# Reading a nanobody interface with CutA, change by change

The target is the divalent-cation tolerance protein CutA from Magnetococcales.

Target sequence: MAMILIWSTLPKEEMALQLGQQLVEEQLVACAHLLPAGRSVYRWQGALQQEVEWTLLLKTRESLYSQVERRLRELHPYEVPEIMATAVVQVWQGYLDWVQASAPEQSMENA

Starting nanobody, numbered sequentially along the chain: QVQLQESGGGLVQAGGSLRLSCAVSGSIVSIFWVGWYRQAPGKQREFVASILTDDVIYYRDSVKGRFTISRDNAKNTVYLQMNSLKPEDTAVYYCNAVRLGALTPAELQDYWGQGTQVTVSS

In silico complex, binder last:
Amino acid sequence: MAMILIWSTLPKEEMALQLGQQLVEEQLVACAHLLPAGRSVYRWQGALQQEVEWTLLLKTRESLYSQVERRLRELHPYEVPEIMATAVVQVWQGYLDWVQASAPEQSMENA
Amino acid sequence: QVQLQESGGGLVQAGGSLRLSCAVSGSIVSIFWVGWYRQAPGKQREFVASILTDDVIYYRDSVKGRFTISRDNAKNTVYLQMNSLKPEDTAVYYCNAVRLGALTPAELQDYWGQGTQVTVSS
């Protein structure tokens, strides 16, 4: 079973923590790690933009990507949020076992 | 344009309760996230509680079990019920809201109220 990192950016620190906590509670991710505030630089409507954002790093199994993506889209304030995965090419087996136990395959949101 | 108006602050003895309101002008259904912050004299503003769409709620650890955030869409209002108040809860309390629909961080619409004073006497 492959492990992935899922990356998303949020406009407020507390919102990012809240989103990360929710995904852990729903067992869609094993860990949500919030990086310190950064600056995103991009062009929008012909002008260069620079905005403060917080990066949320999610650690989970590859088979849960679609479920994590869907839940992020539901809980994210942006209309087109950054949601992308990077593959974990090597991981210590003890950590992988913990990730798999914490984010079991075919997790369903509790109603 | 959205405006936020806090109310419900005042003076209360330790152990008492207050309910703060954050009234939203316009439709609260376009508001994605509402948070309460507080600032004591000489201190940095700190997060207290938030409520997200789907009623996902988060509290600062020091207020868990004492404070409850809730939303009434019919009244366009978010509440902060504060029980078991302590002198350390003395601060100006602010509400903050984020509107849906930003395509980019630069389009994010973020609104603050004017604040309401809460004073807890020992």

All structures and binding changes here come from a computational model that evaluates predicted interfaces, and none are measured.

## Trial 1: What does I31→R/A106→N do to the starting design?

Result: The pair is predicted to boost binding, and this design becomes the incumbent, the best so far on which later changes are made.

In the nanobody's CDR3, A106 makes a backbone hydrogen bond to target Y42 and rests against target Q49 and E51. Asparagine keeps all of this and adds hydrogen bonds to Y42 and Q49, as suits a small amide among polar neighbors. Position 31, in CDR1, has no steady contact as either residue, while nanobody F32 beside it loses touch with target L75, H76 and P77. N106 is the likelier source of the gain, but the changes are not tested separately.

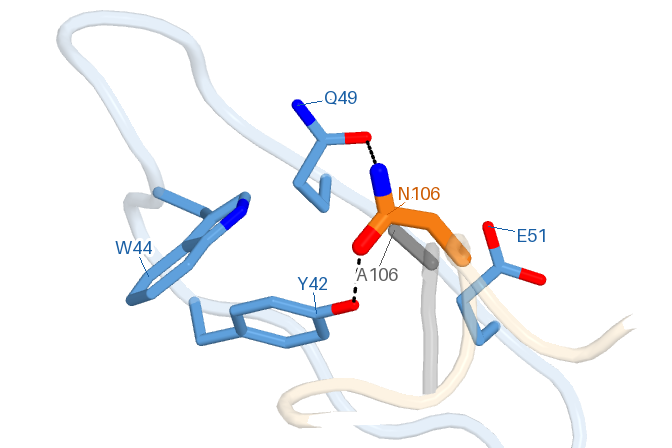
A106→N near target Y42, Q49 and E51, with the old side chain gray, the new one orange and target residues blue. Only one of the repeated predictions is pictured each time, with dashes for its possible hydrogen bonds; a bond that most other predictions lack is treated as absent in the text.

## Trial 2: How does Y58→N/P105→V compare with the incumbent?

Result: Predicted binding stays about the same, and the incumbent remains.

In CDR2, Y58 lies across target helix residues L17, Q18 and Q21. The shorter asparagine gives up L17 but forms a hydrogen bond to Q21. In CDR3, valine keeps proline's contacts with target E51 and E53, trading Y42 and Y78 for P11.

Nearby, nanobody N106 loses its backbone bond to target Y42 and gains a hydrogen bond to E51, while nanobody E107 loses its bond to target W44. Gains and losses may cancel, though the effect of either change alone is unknown.

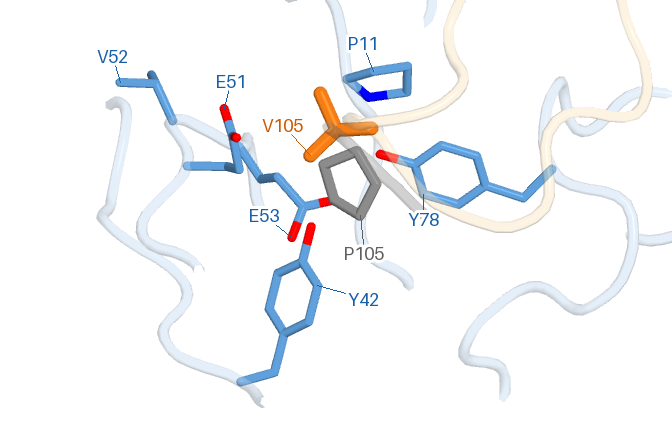
P105→V among target P11, Y42, E51, E53 and Y78.

## Trial 3: What happens with A102→G?

Result: The change is computed to be unfavorable, so A102 stays.

This CDR3 alanine meets the target through a backbone-to-backbone hydrogen bond with E79. With glycine, the bond goes to target P77 instead. Removing a methyl group gives the backbone more freedom, which may make the loop less inclined to hold its bound shape. A side chain can matter even when only the backbone bonds to the target.

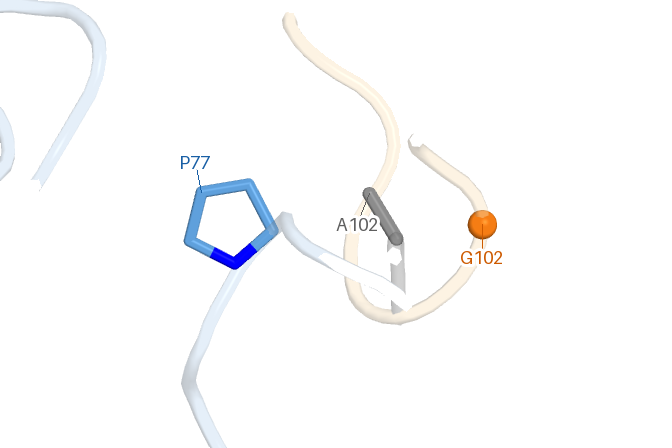
A102→G near target P77, with the old binder laid onto the new pose.

## Trial 4: What is the effect of T104→I?

Result: The model predicts essentially no change in binding, and T104 is retained.

Both side chains sit in CDR3 against the target's aromatic strand residues Y42 and W44. Isoleucine is branched like threonine and offers those rings more hydrocarbon. However, nanobody N106 loses its hydrogen bonds to Y42, and nanobody E107 no longer rests against W44. Any benefit from the more hydrophobic side chain may be offset by these disturbances along the loop.

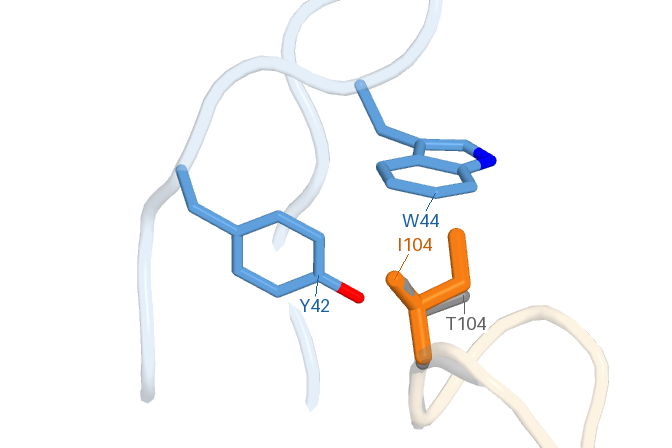
T104→I beside target Y42 and W44.

## Trial 5: How does N106→F fare?

Result: It is predicted to diminish binding sharply, and the incumbent keeps N106.

Phenylalanine at this CDR3 position touches only target Y42. The hydrogen bonds to Y42 and Q49 vanish, as does the contact with Q49 and E51, and nanobody T104 also comes away from Y42. Even the original alanine holds the backbone bond to Y42, so the missing amide is probably only part of the cost. The ring seems too bulky to let the loop settle against this polar patch.

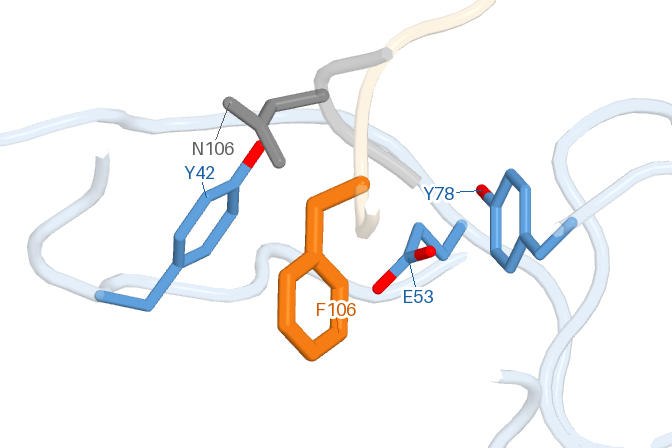
N106→F near target Y42, E53 and Y78, with the old binder laid onto the new pose.

## Trial 6: What does A102→H do?

Result: Predicted binding diminishes, leaving the incumbent in place.

As with glycine, the backbone bond from this CDR3 position moves from target E79 to P77. Its neighbors rearrange too: nanobody G101 and L103 gain backbone bonds to target H76 and P77, respectively. Meanwhile nanobody L100 leaves target P77, L103 leaves E79, and V98 leaves K12.

New hydrogen bonds therefore do not guarantee a better design. Both a smaller and a larger residue lose the E79 bond, suggesting that alanine best supports the loop's alignment here.

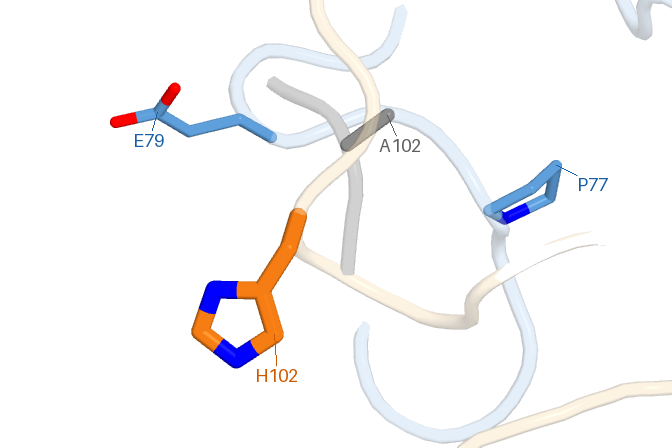
A102→H near target P77 and E79, with the old binder laid onto the new pose.

## Trial 7: How does the design respond to W33→M?

Result: The change is computed to be strongly unfavorable and is dropped.

W33, in CDR1, lies against target K12, E14 and M15 and forms a hydrogen bond to Q18. With methionine, the model cannot place the nanobody reliably, so there are no new contacts to interpret. Tryptophan combines a broad, rigid surface with a ring NH that can donate a hydrogen bond. Methionine has neither, which plausibly removes an anchor on this helix.

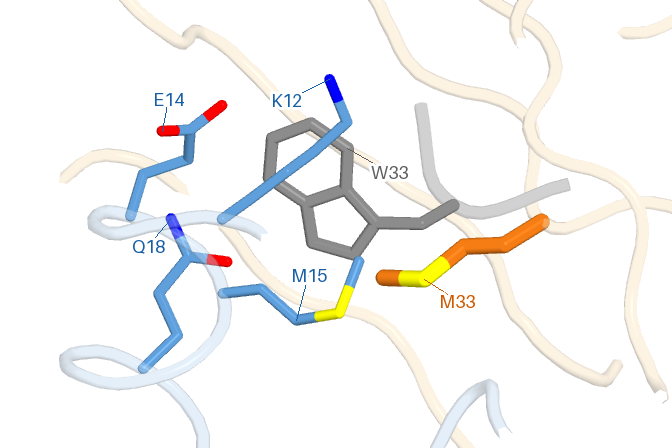
W33→M with target K12, E14, M15 and Q18.

## Trial 8: What comes of L52→I/P105→I?

Result: Together they are predicted to diminish binding, and neither is kept.

In CDR2, isoleucine preserves leucine's contact with target L75. In CDR3, I105 retains target E51, E53 and Y78 but exchanges Y42 for P11. Elsewhere, nanobody T104 loses Y42, and nanobody W33 and N96 both lose their hold on target K12.

Both replacements for P105 give up Y42, so proline's ring may help shape the loop against it. The valine design breaks even, however, and each replacement comes with a second change, so the loss cannot be assigned to position 105.

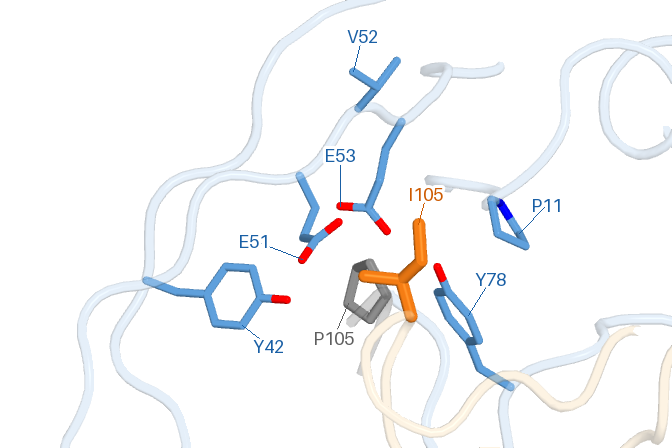
P105→I among target P11, Y42, E51, E53 and Y78.

## Trial 9: What is the effect of L103→R?

Result: This change is computed to be favorable, and R103 joins the incumbent.

Leucine and arginine both contact target W44 and E79 from CDR3, so the contacts do not explain the gain. Arginine's long chain can lie against an aromatic ring, and its positive charge may suit the acidic E79. That remains an inference, as no salt bridge appears.

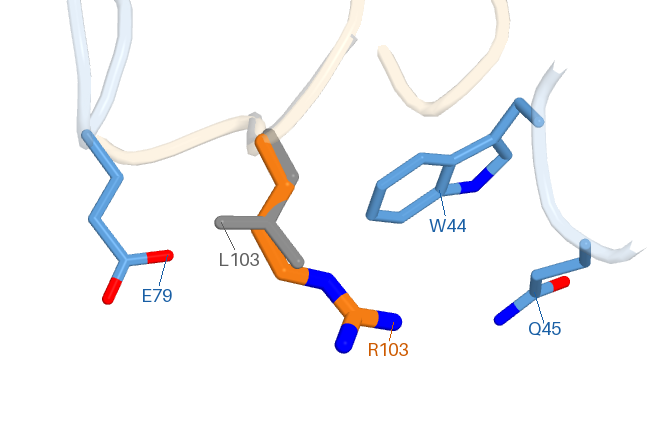
L103→R near target W44, Q45 and E79.

## Trial 10: How does Y58→R fare?

Result: The model predicts a boost in binding, making this the new incumbent.

Arginine preserves the CDR2 tyrosine's contacts with target L17, Q18 and Q21 and adds a salt bridge to target E14. Nanobody S50 also gains a backbone hydrogen bond with Q18. In exchange, framework residue Y37 loses its hydrogen bond to E14, and nanobody W33 loses contact with K12.

Arginine seems to suit this spot because it is long enough to cover the helix and also pairs with the acid. The asparagine of trial 2 offers neither that reach nor that charge.

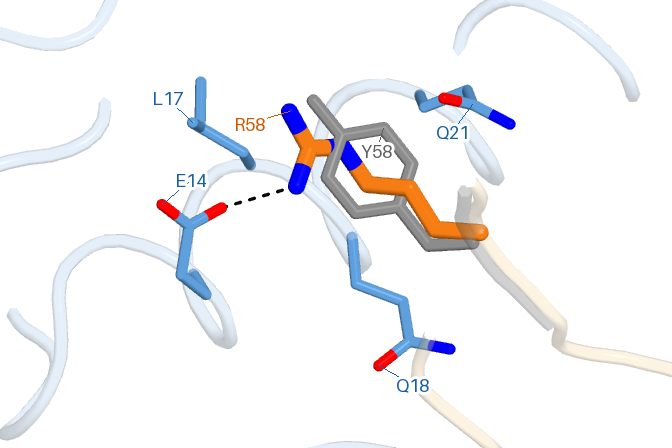
Y58→R alongside target E14, L17, Q18 and Q21.

## Trial 11: What happens with V98→A/R103→H?

Result: Predicted binding diminishes greatly, so both CDR3 changes are discarded.

V98 fits against target K12 and M15, which the smaller alanine only grazes. H103 contacts target W44 and E79, whereas R103 in the current incumbent contacts only W44. Nanobody N106 also loses a hydrogen bond to target Y42 and no longer rests against Q49.

Trimming valine may leave a gap, and histidine is usually uncharged, so it would lack arginine's electrostatic pull. Either or both could account for the decline.

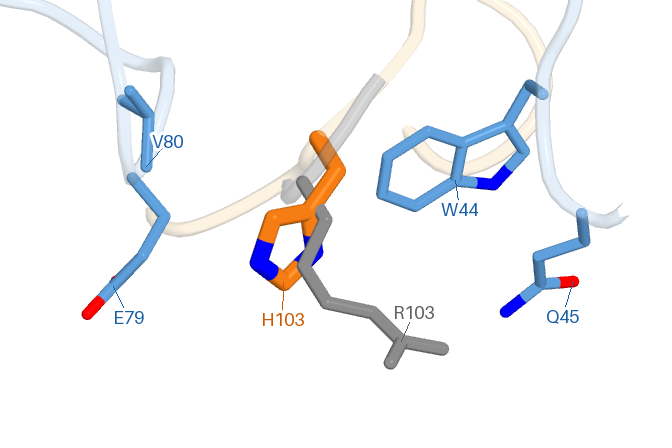
R103→H near target W44, Q45, E79 and V80.

## Trial 12: What does D55→A do?

Result: The change is computed to be about neutral, and the incumbent stands.

This CDR2 position is at the edge of the interface, where aspartate and alanine alike only brush target Q22. The acid probably faces mostly solvent, so removing it neither breaks a useful interaction nor creates one.

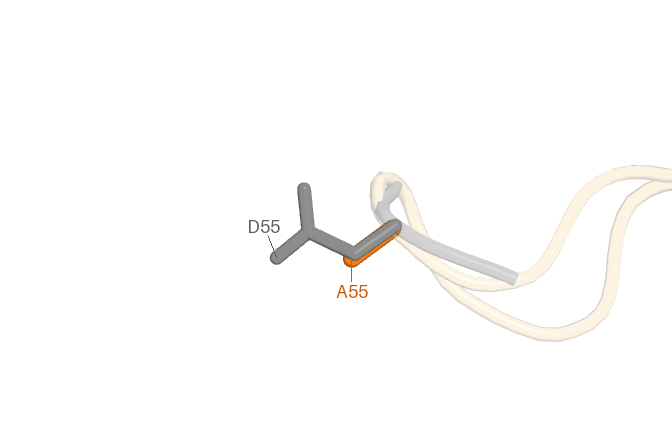
D55→A, with no target residue close enough to be drawn.

## Trial 13: How does L100→P/R103→D compare?

Result: The combination is computed to be highly unfavorable and is not carried forward.

In the incumbent's CDR3, L100 rests on target P77 and R103 on target W44. The variant yields no trustworthy binding arrangement. Proline restricts the backbone and removes its NH, while aspartate puts a negative charge near target E79. Both are plausible problems, but this trial cannot separate them.

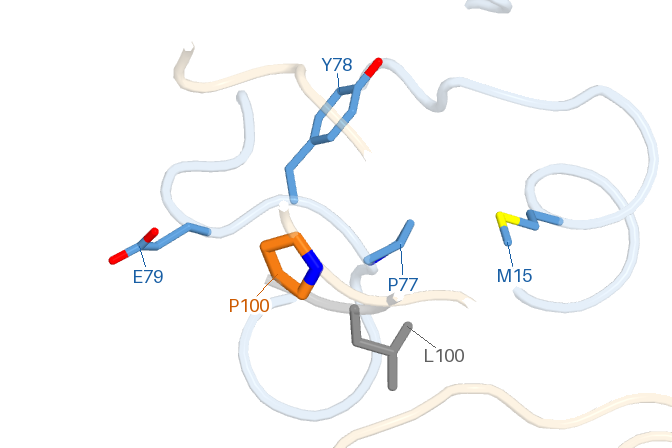
L100→P with target M15, P77, Y78 and E79.

## Trial 14: What does W33→M do in the current incumbent?

Result: It is predicted to diminish binding severely, and W33 stays.

With R58 and R103 present, the CDR1 tryptophan still contacts target E14 and M15 and bonds to Q18. Methionine again leaves the model without a reliable placement. The arginines do not appear to compensate, which strengthens the case for W33 as an anchor.

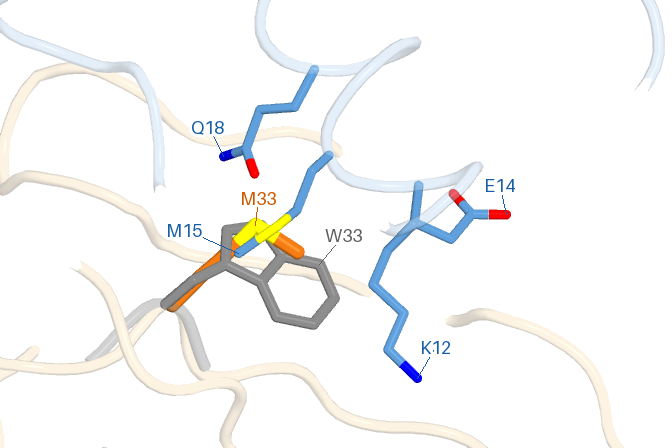
W33→M with target K12, E14, M15 and Q18.

## Trial 15: What is the effect of S50→T?

Result: The change is computed to be unfavorable, so serine remains.

Threonine keeps a hydrogen bond from this CDR2 position to target Q18 and presses against that residue, but serine's backbone bond is lost. Nanobody W33 and V56 also lose their hydrogen bonds to Q18, and W33 moves off target E14.

New contacts, from nanobody W33 to target P77, F47 to Q18 and R58 to Q22, do not make up the difference. The added methyl group probably crowds the network around Q18.

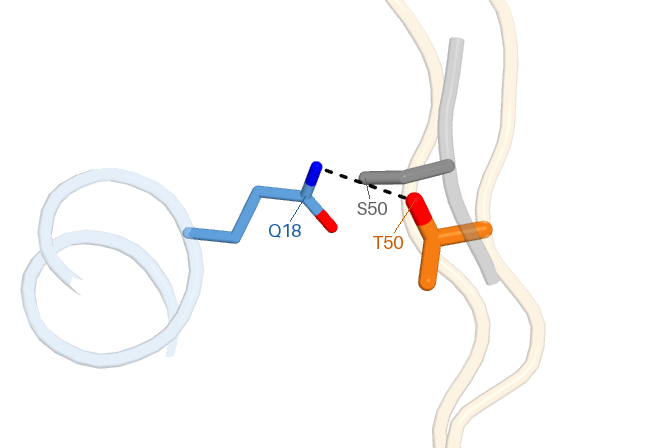
S50→T beside target Q18.

## Trial 16: How does L100→N fare?

Result: Binding is predicted to diminish steeply, and the incumbent keeps L100.

Leucine gives CDR3 a nonpolar contact with target P77. Asparagine is similar in size but polar, and with it the model finds no dependable placement. The site therefore seems to need a hydrophobic side chain. This also suggests that losing leucine could have been enough to explain trial 13.

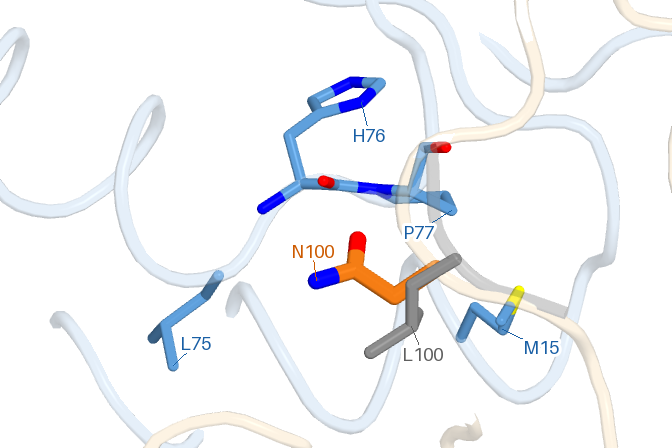
L100→N with target M15, L75, H76 and P77.

## The best design and what CutA wants

The overall best is the design from trial 10, carrying I31→R/Y58→R/L103→R/A106→N. Its predicted binding is far stronger than the start's, and its interface is modelled with confidence.

Final sequence: QVQLQESGGGLVQAGGSLRLSCAVSGSIVSRFWVGWYRQAPGKQREFVASILTDDVIRYRDSVKGRFTISRDNAKNTVYLQMNSLKPEDTAVYYCNAVRLGARTPNELQDYWGQGTQVTVSS

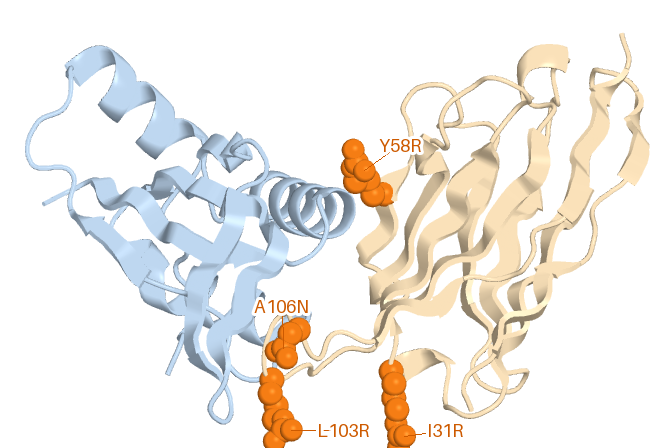
The whole final complex, with the target pale blue, the nanobody pale orange and the side chains that differ from the start as orange spheres.

On the target helix carrying E14, M15 and Q18, the predictions favor tryptophan at nanobody position 33, a small serine at 50 and a long, positive arginine at 58. Nanobody V98 covers target K12 and M15, and N96 and D110 give K12 polar partners, though none of these three is tested alone.

Along the target loop from P77 to E79, they favor hydrophobic leucine at nanobody position 100 and alanine at 102, whose backbone bonds to both P77 and E79 in the final model. By the target strands carrying Y42, W44 and Q49, they favor arginine at nanobody position 103 and a compact, hydrogen-bonding asparagine at 106. Nanobody positions 55 and 104 tolerate the changes tried, and R31 has no demonstrated role.

The predictions argue against replacing W33 with a flexible chain, making position 100 polar, adding a branch at 50, shrinking or enlarging A102, and putting a bulky ring at 106. Overall, they favor adding complementary charge or hydrogen bonds while keeping the existing close fit.